# A helical minibinder against acyloxyacyl hydrolase

The target is acyloxyacyl hydrolase from Persicirhabdus sediminis, possibly a single domain of it.

Target sequence: MKTILSPLCATVLVLSSQLANADQWNLGLGYGKQPSANPDQNNSSFDLSYTFYRTSLFDCDNWEFQLGAGYSYLWTDADINEDLHLFSIKTTLRYYFLERDWIRPFLNVTIAPAYMTEDSLGYRRQGSNFIFDDHFGVGAYFGENKDWEVMFSYRHLSNANLSKPNPGIDIPFNLSIGKKF

Starting design: SREERERSIERRLLNVFIKMFKISMRGIFSDGDDDDDEIEAVLEELPRLLRELRRLRAEIARDA

Structure prediction before any mutation:
Amino acid sequence: MKTILSPLCATVLVLSSQLANADQWNLGLGYGKQPSANPDQNNSSFDLSYTFYRTSLFDCDNWEFQLGAGYSYLWTDADINEDLHLFSIKTTLRYYFLERDWIRPFLNVTIAPAYMTEDSLGYRRQGSNFIFDDHFGVGAYFGENKDWEVMFSYRHLSNANLSKPNPGIDIPFNLSIGKKF
Amino acid sequence: SREERERSIERRLLNVFIKMFKISMRGIFSDGDDDDDEIEAVLEELPRLLRELRRLRAEIARDA
């Protein structure tokens, strides 16, 4: 597992400019209480991501697949393991619906294999530095060019029980603003 | 054709996504003892697909 993430990251970084058929940046902030935690902790994030590839699926403008790269800074109000940095390769499936002249709403699922600089955030010890960084959200593109987006999401980080322990790390409330260039 | 190759790559990327989604969701619901092998295969396929996509893009650029 660990040896595969490095080749994936290297491949994406080297090839991003060569693969690019999209050029979108997103900035995000997240906050919320870790569900079912003992002790309690609140988690926060700052996110910067870049989408370099997108394509319609099934010859249908409603379904879209995206590839991107992400950086996050995560922190918590717990008194141990207070923060970490996270680097990810983002794979995203979007469904667009109810499009109008000024808005293009969507549902978003992102599954991102990721590397954390620490294996723990607060009391959530993940057993390794590898994690899946998952976002489940709803948003829309806005404006006459539909080149600005806003997205609200729930974020769940888990190693899918590949390493123990795996209590998971959650950030319940996330806001992202993005711009196509 | 290049269009058929691109569509094939797109379908395989979606399959990688779906497999990662299923694996990630197992961590929420309960487990599978063979997750390491499945995830490793999925994570190996993604770099391969990206390299195939790069080659296709390079062919398109040369022919333009």
């Amino acid at each position: 597992m660990k040896t595969i993430l490095s080749p994936l990251c290297a491949t994406v970084l080297v090839l991003s400019s060569q693969l690019a058929n999209a050029d979108q940046w997103n900035l995000g902030l997240g906050y919320g209480k870790q569900p079912s935690a003992n002790p309690d902790q609140n988690n926060s994030s700052f996110d910067l991501s870049y989408t370099f590839y997108r394509t319609s699926l099934f010859d249908c403008d409603n379904w879209e697949f995206q590839l991107g790269a992400g950086y996050s800074y995560l922190w918590t109000d717990a008194d141990i393991n207070e923060d970490l940095h996270l680097f990810s390769i983002k794979t995203t499936l979007r469904y667009y619906f109810l499009e109008r002249d000024w808005i293009r709403p969507f549902l978003n699922v992102t599954i991102a294999p990721a590397y954390m600089t620490e294996d723990s955030l607060g009391y959530r010890r993940q057993g390794s530095n590898f994690i899946f960084d998952d976002h489940f959200g709803v948003g829309a593109y806005f404006g006459e060019n539909k080149d600005w987006e806003v997205m609200f999401s729930y974020r769940h980080l888990s190693n899918a029980n590949l390493s123990k322990p795996n209590p998971g790390i959650d950030i319940p409330f996330n806001l992202s603003i993005g711009k196509k260039f | 054709s290049r269009e058929e190759r691109e569509r094939s790559i797109e379908r395989r990327l979606l399959n990688v996504f779906i497999k990662m989604f299923k694996i990630s969701m197992r961590g929420i619901f309960s487990d599978g003892d063979d997750d390491d092998d499945e995830i490793e295969a999925v994570l190996e396929e993604l770099p391969r697909l990206l390299r195939e996509l790069r080659r296709l893009r390079a062919e398109i650029a040369r022919d333009a």

The 64-residue binder has two helices joined by an acidic loop. Helix 1 lies across the target's strands, with binder F17, M20 and F21 on a largely hydrophobic surface around target T91, V109 and I111. Helix 2 mostly meets the target's N-terminal segment. All structures and outcomes here are computational predictions of the interface, not measurements.

## The faces of the two helices

The binder is first altered by I23G+E40R+L46D, and its predicted grip loosens greatly. No reliable bound model emerges. L46D puts a charge where leucine lay against target L8, and glycine may destabilize helix 1, but the changes cannot be separated.

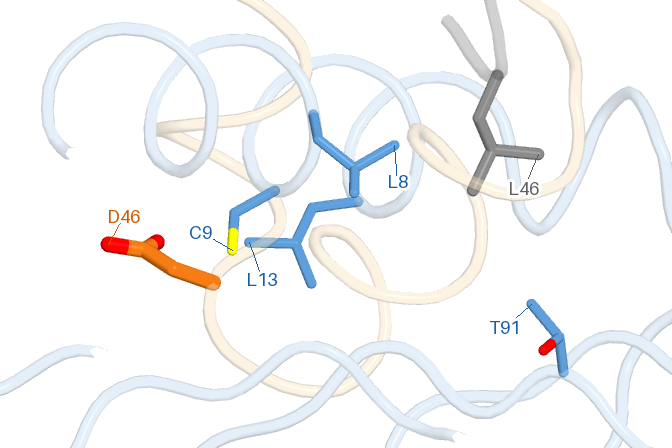
L46D near target L8 and T91, overlaid on the earlier design's pose, with the old side chain gray, the new one orange and target residues blue. Here and below, any dashes link polar atoms that lie close in one sampled model; the text goes by what most predictions agree on, which may be fewer bonds.

As for L14F, the binder is predicted to bind about as well as before. Phenylalanine covers the same target L57, F58 and L93 as leucine, so this patch seems to accept either. The starting sequence remains the working design.

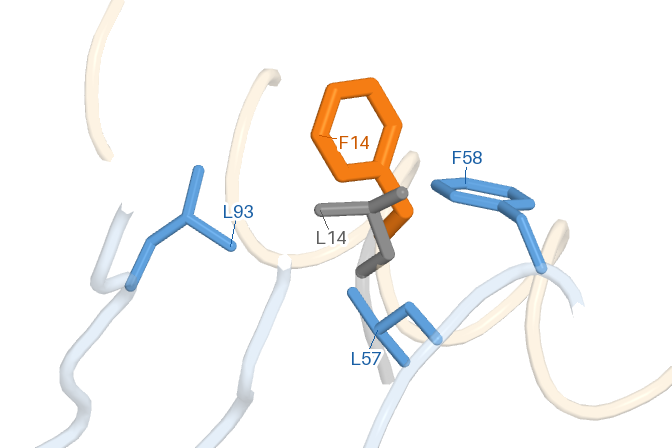
L14F beside target L57, F58 and L93.

Introducing L13A+M25Q+R57S sharply lowers predicted binding. The model cannot place this mutant convincingly. The original side chains touched target F65, F136 and Y53, respectively, and shorter or more polar replacements probably weaken these scattered supports.

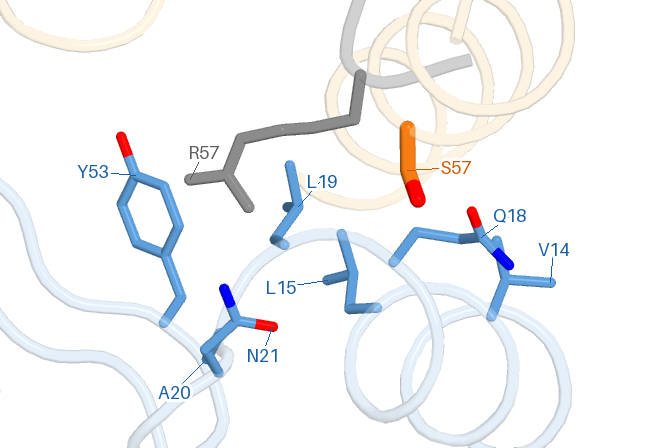
R57S near target L19, N21 and Y53.

The mutant F21P+E40Y+L46F is a far weaker binder in the model. Its position on the target is uncertain. Proline removes the ring that rested on target V109 and I111 and could kink helix 1, although the new aromatics facing target I4 and L8 may also contribute.

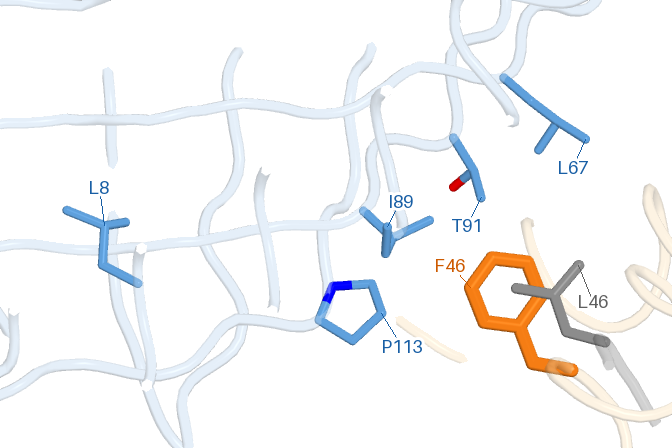
L46F near target L8, L67 and T91.

In silico, L50R should lower affinity greatly. No dependable complex is found. Leucine sat against target T11 and L19, and a long, charged side chain probably suits this mostly nonpolar setting poorly.

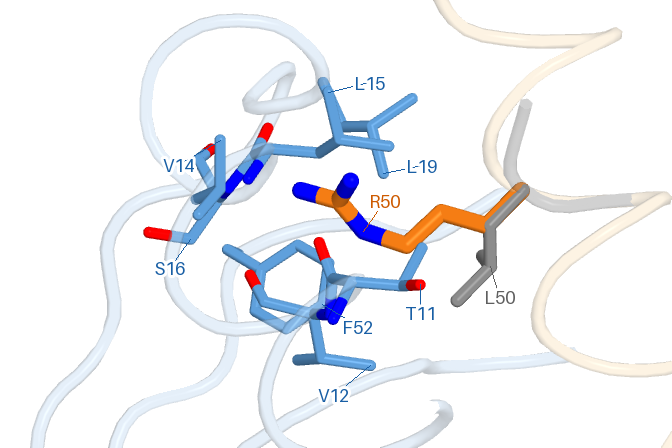
L50R near target T11 and L19, overlaid on the earlier design's pose.

## The connecting loop and the central strands

With D34G, the binder's modelled grip tightens. The aspartate had no lasting target contact, whereas glycine forms a backbone-to-backbone hydrogen bond with target N161. The backbones of binder G27 and S30 also bond to N161, and binder I23 settles onto target F132. Glycine's flexibility plausibly lets the two loops approach each other. This mutant becomes the working design.

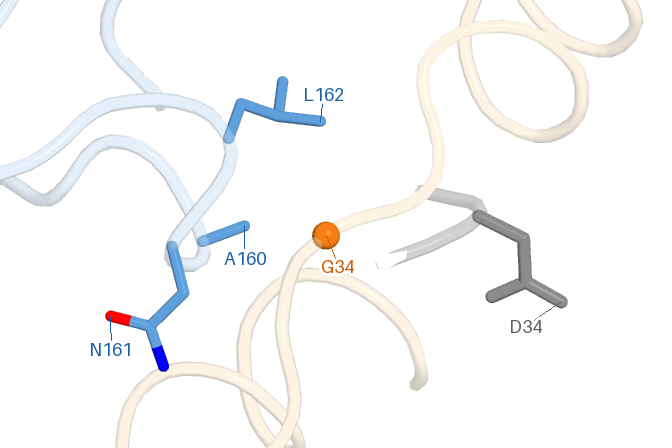
D34G beside target A160, N161 and L162, with the old binder overlaid on the new pose.

As for S24F, the binder ends up with much worse predicted binding. No credible pose remains. Serine hydrogen-bonded to target D134, and phenylalanine cannot replace that bond and is probably too bulky for the space.

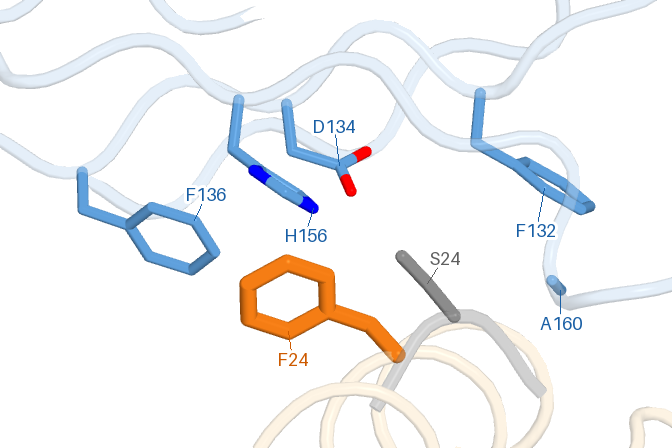
S24F near target F132, D134 and F136.

Introducing F17W+E44A raises predicted binding. Tryptophan keeps phenylalanine's contacts with target T91, T92, L93, V109 and I111, reaches F65, and hydrogen-bonds to the T91 backbone. An indole suits such a site because it joins a broad nonpolar face to an NH donor. Alanine at 44 gives up contact with target I4 and only grazes P7. Tryptophan is the likelier contributor, though it is not tested alone. Both changes are carried forward.

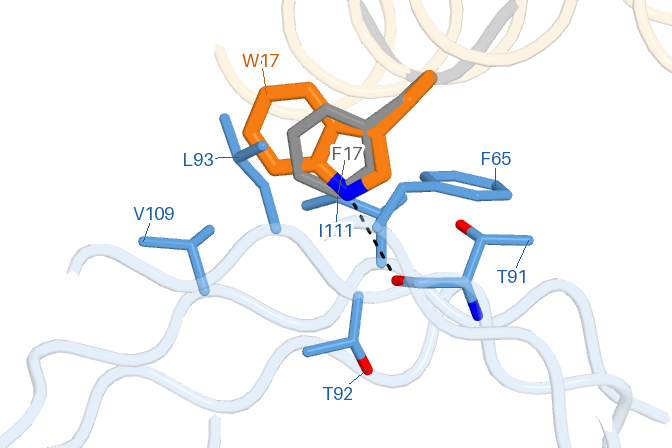
F17W among target F65, T91, L93, V109 and I111.

The mutant I23E is computed to be a weaker binder than the working design. Isoleucine lay against target F132, while glutamate leaves that ring and only brushes A160. The bond from binder G27 to target N161 also disappears. The aromatic surface apparently prefers a nonpolar neighbor.

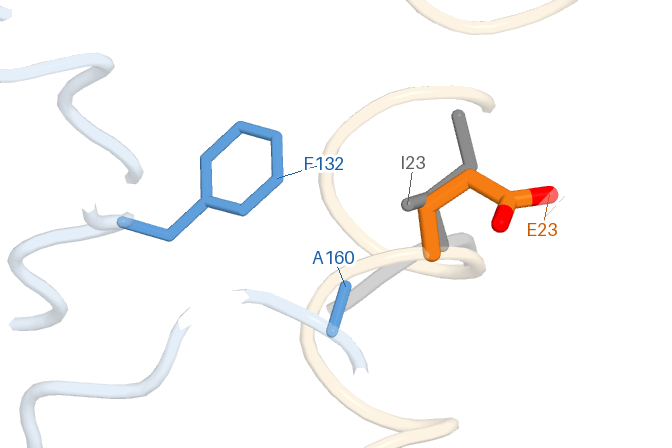
I23E beside target F132 and A160.

In silico, S30Y+E40N+L43E should lower affinity substantially. Tyrosine at 30 preserves the backbone bond to target N161, and position 40 makes little contact either way. Glutamate at 43, however, abandons leucine's contacts with target P7, P113 and F130 and meets I4 instead. Losing that hydrophobic fit is the most plausible cause.

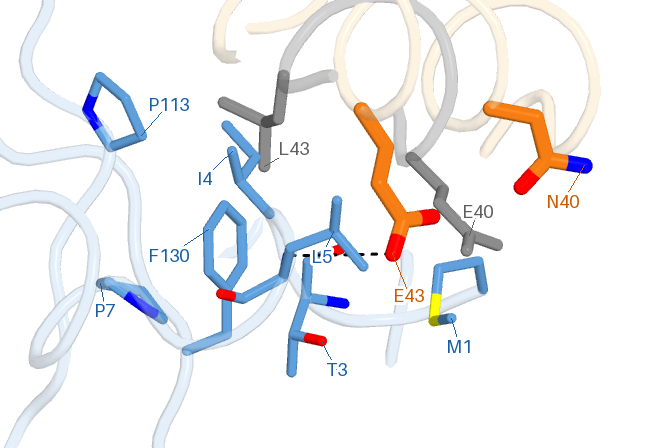
L43E and E40N near target I4, P7, P113 and F130.

## Helix 1 from end to end

The working design is altered by E10Q+I28Y+P47A, and its predicted grip tightens. Glutamine retains the hydrogen bond to target T55 and adds one to Y53. Tyrosine at 28 keeps isoleucine's contact with target H156, extends to F136 and hydrogen-bonds to D134, matching a site that is both aromatic and polar. Alanine at 47 loses proline's contact with target A10 but may regularize helix 2. The individual contributions are unresolved, and all three changes are kept.

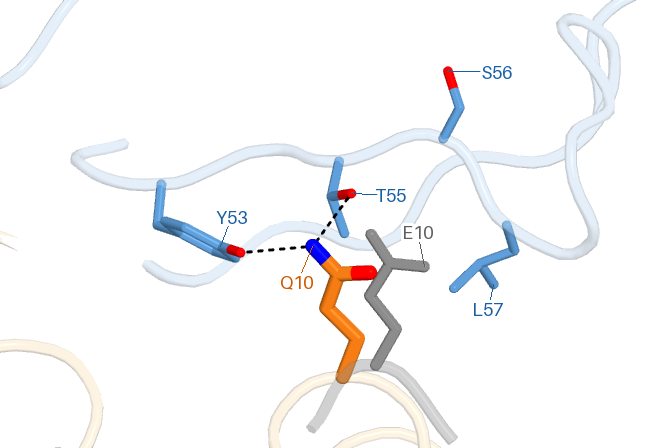
E10Q near target Y53 and T55.

As for Q10V+M20L+F21Y, modelled binding stays about the same. Valine still touches target T55 but cannot make glutamine's hydrogen bonds. Leucine keeps methionine's contacts with target P113 and F132, trading T91 for I111, and tyrosine covers target V109 and I111 as phenylalanine did. Either the lost bonds are dispensable or other adjustments offset them. The working design is unchanged.

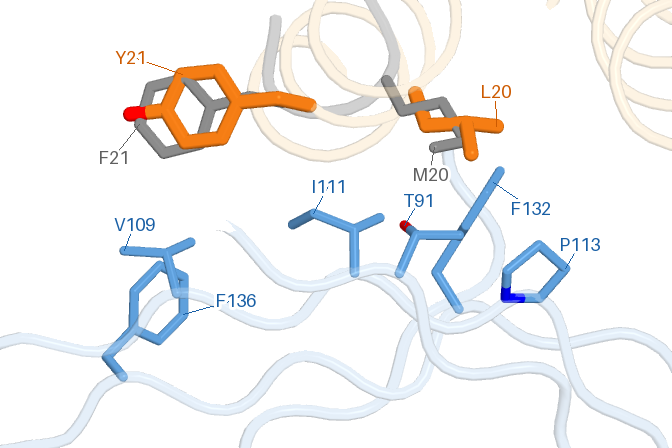
M20L and F21Y near target V109, I111, P113 and F132.

Introducing M20A+Y28H markedly lowers predicted binding. Alanine no longer reaches target T91, P113 or F132 and only skims I111. Histidine loses tyrosine's hold on target D134, F136 and H156. Binder Q10 also switches from target Y53 and T55 to residues 56–58, suggesting that the helix shifts when both supports shrink.

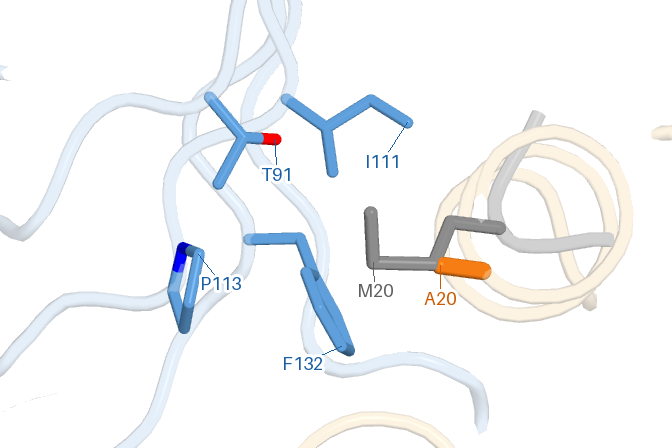
M20A near target T91, I111, P113 and F132.

The mutant R7I+L13F+L53Y is a weaker binder in the prediction. Isoleucine forfeits arginine's salt bridge to target D59. Phenylalanine at 13 keeps target F65 and L67 and adds target Y53, which binder position 53 touches both before and after. Binder E6 and Q10 lose their hydrogen bonds to that target tyrosine. The missing salt bridge, crowding by the new rings, or both could be responsible.

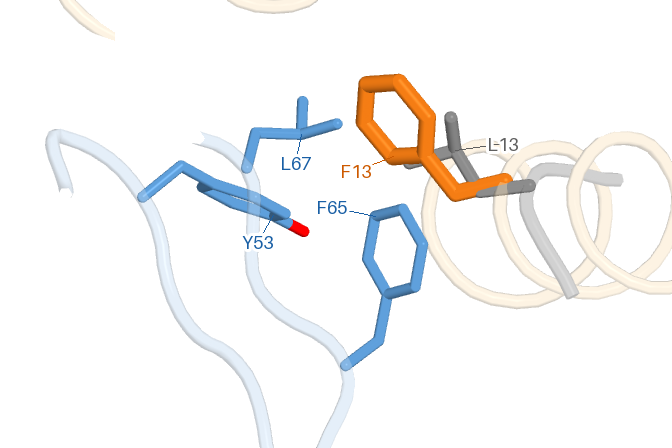
Binder L13F beside target Y53, F65 and L67.

In silico, L14F on the current working design should not appreciably alter affinity. Phenylalanine adds target L93 to leucine's contacts with L57 and F58, while binder L13 leaves target L67 and binder I39 leaves target F130. Extra bulk again brings no clear benefit, and leucine stays.

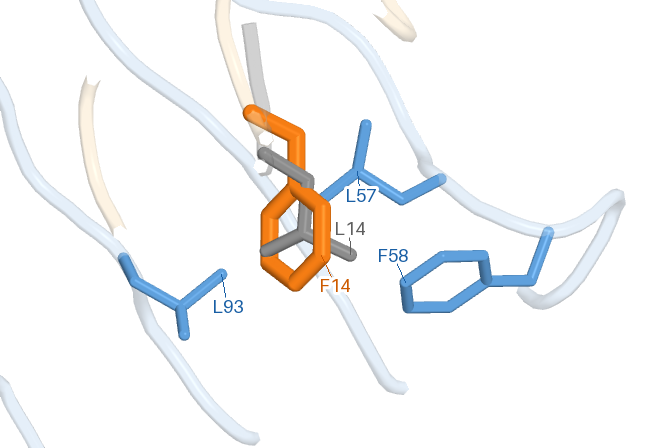
L14F against target L57, F58 and L93.

With M20D+G27W, the computed grip loosens greatly. The mutant has no trustworthy bound pose. Aspartate puts a charge where methionine met target T91, P113 and F132, and tryptophan adds bulk where glycine just skirted target A160 and N161. Either could disrupt the fit.

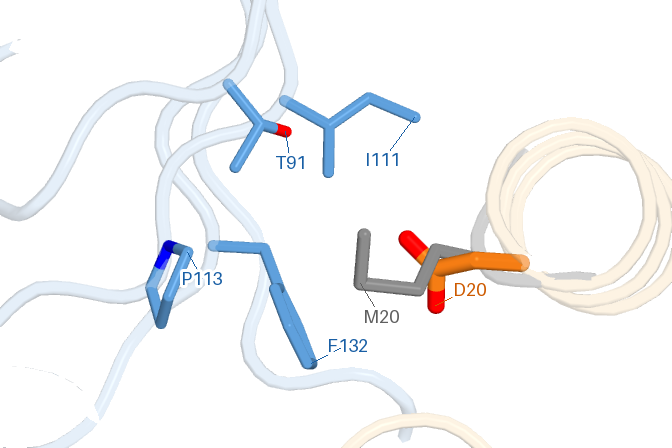
M20D near target T91, I111, P113 and F132.

## The whole interface

The best design carries E10Q+F17W+I28Y+D34G+E44A+P47A. It is predicted to bind far better than the starting design, and its interface is modelled with confidence.

Final design: SREERERSIQRRLLNVWIKMFKISMRGYFSDGDGDDDEIEAVLAELARLLRELRRLRAEIARDA

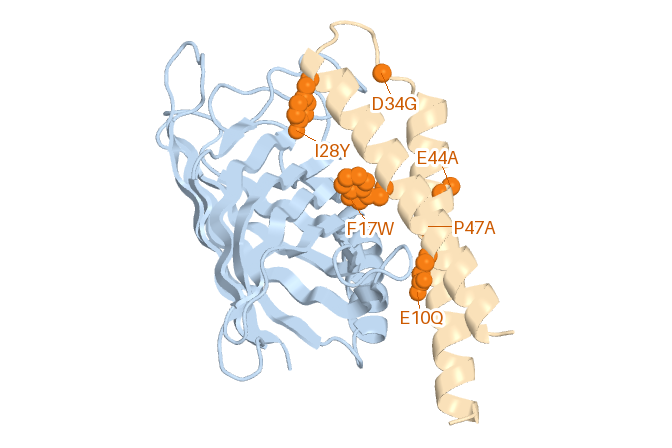
The final complex, with the target pale blue, the binder pale orange and side chains that differ from the start as orange spheres.

The predictions favor a helix that lays large hydrophobic side chains across the target's strands. Binder W17 covers target F65, L93, V109 and I111 while bonding to the T91 backbone. Methionine or leucine at 20, phenylalanine or tyrosine at 21, isoleucine at 23, and either leucine or phenylalanine at 14 extend that surface. On helix 2, the models favor keeping leucine at 50 and probably at 43 and 46.

Polar contacts flank this core. Target D134 is met by a small donor, binder S24, and by the hydroxyl of binder Y28. Glycine at 34 appears to let the loop backbone engage target N161. Binder R7 pairs with target D59, and binder Q10 bonds to target Y53 and T55, although the Q10 bonds may be replaceable.

The clearest things to avoid in these models are glutamate at 23, arginine at 50 and a bulky ring at 24. On less direct evidence from combined changes, the predictions also disfavor charges at 20, 43 and 46, smaller side chains at 20 and 28, proline at 21 and bulk at 27.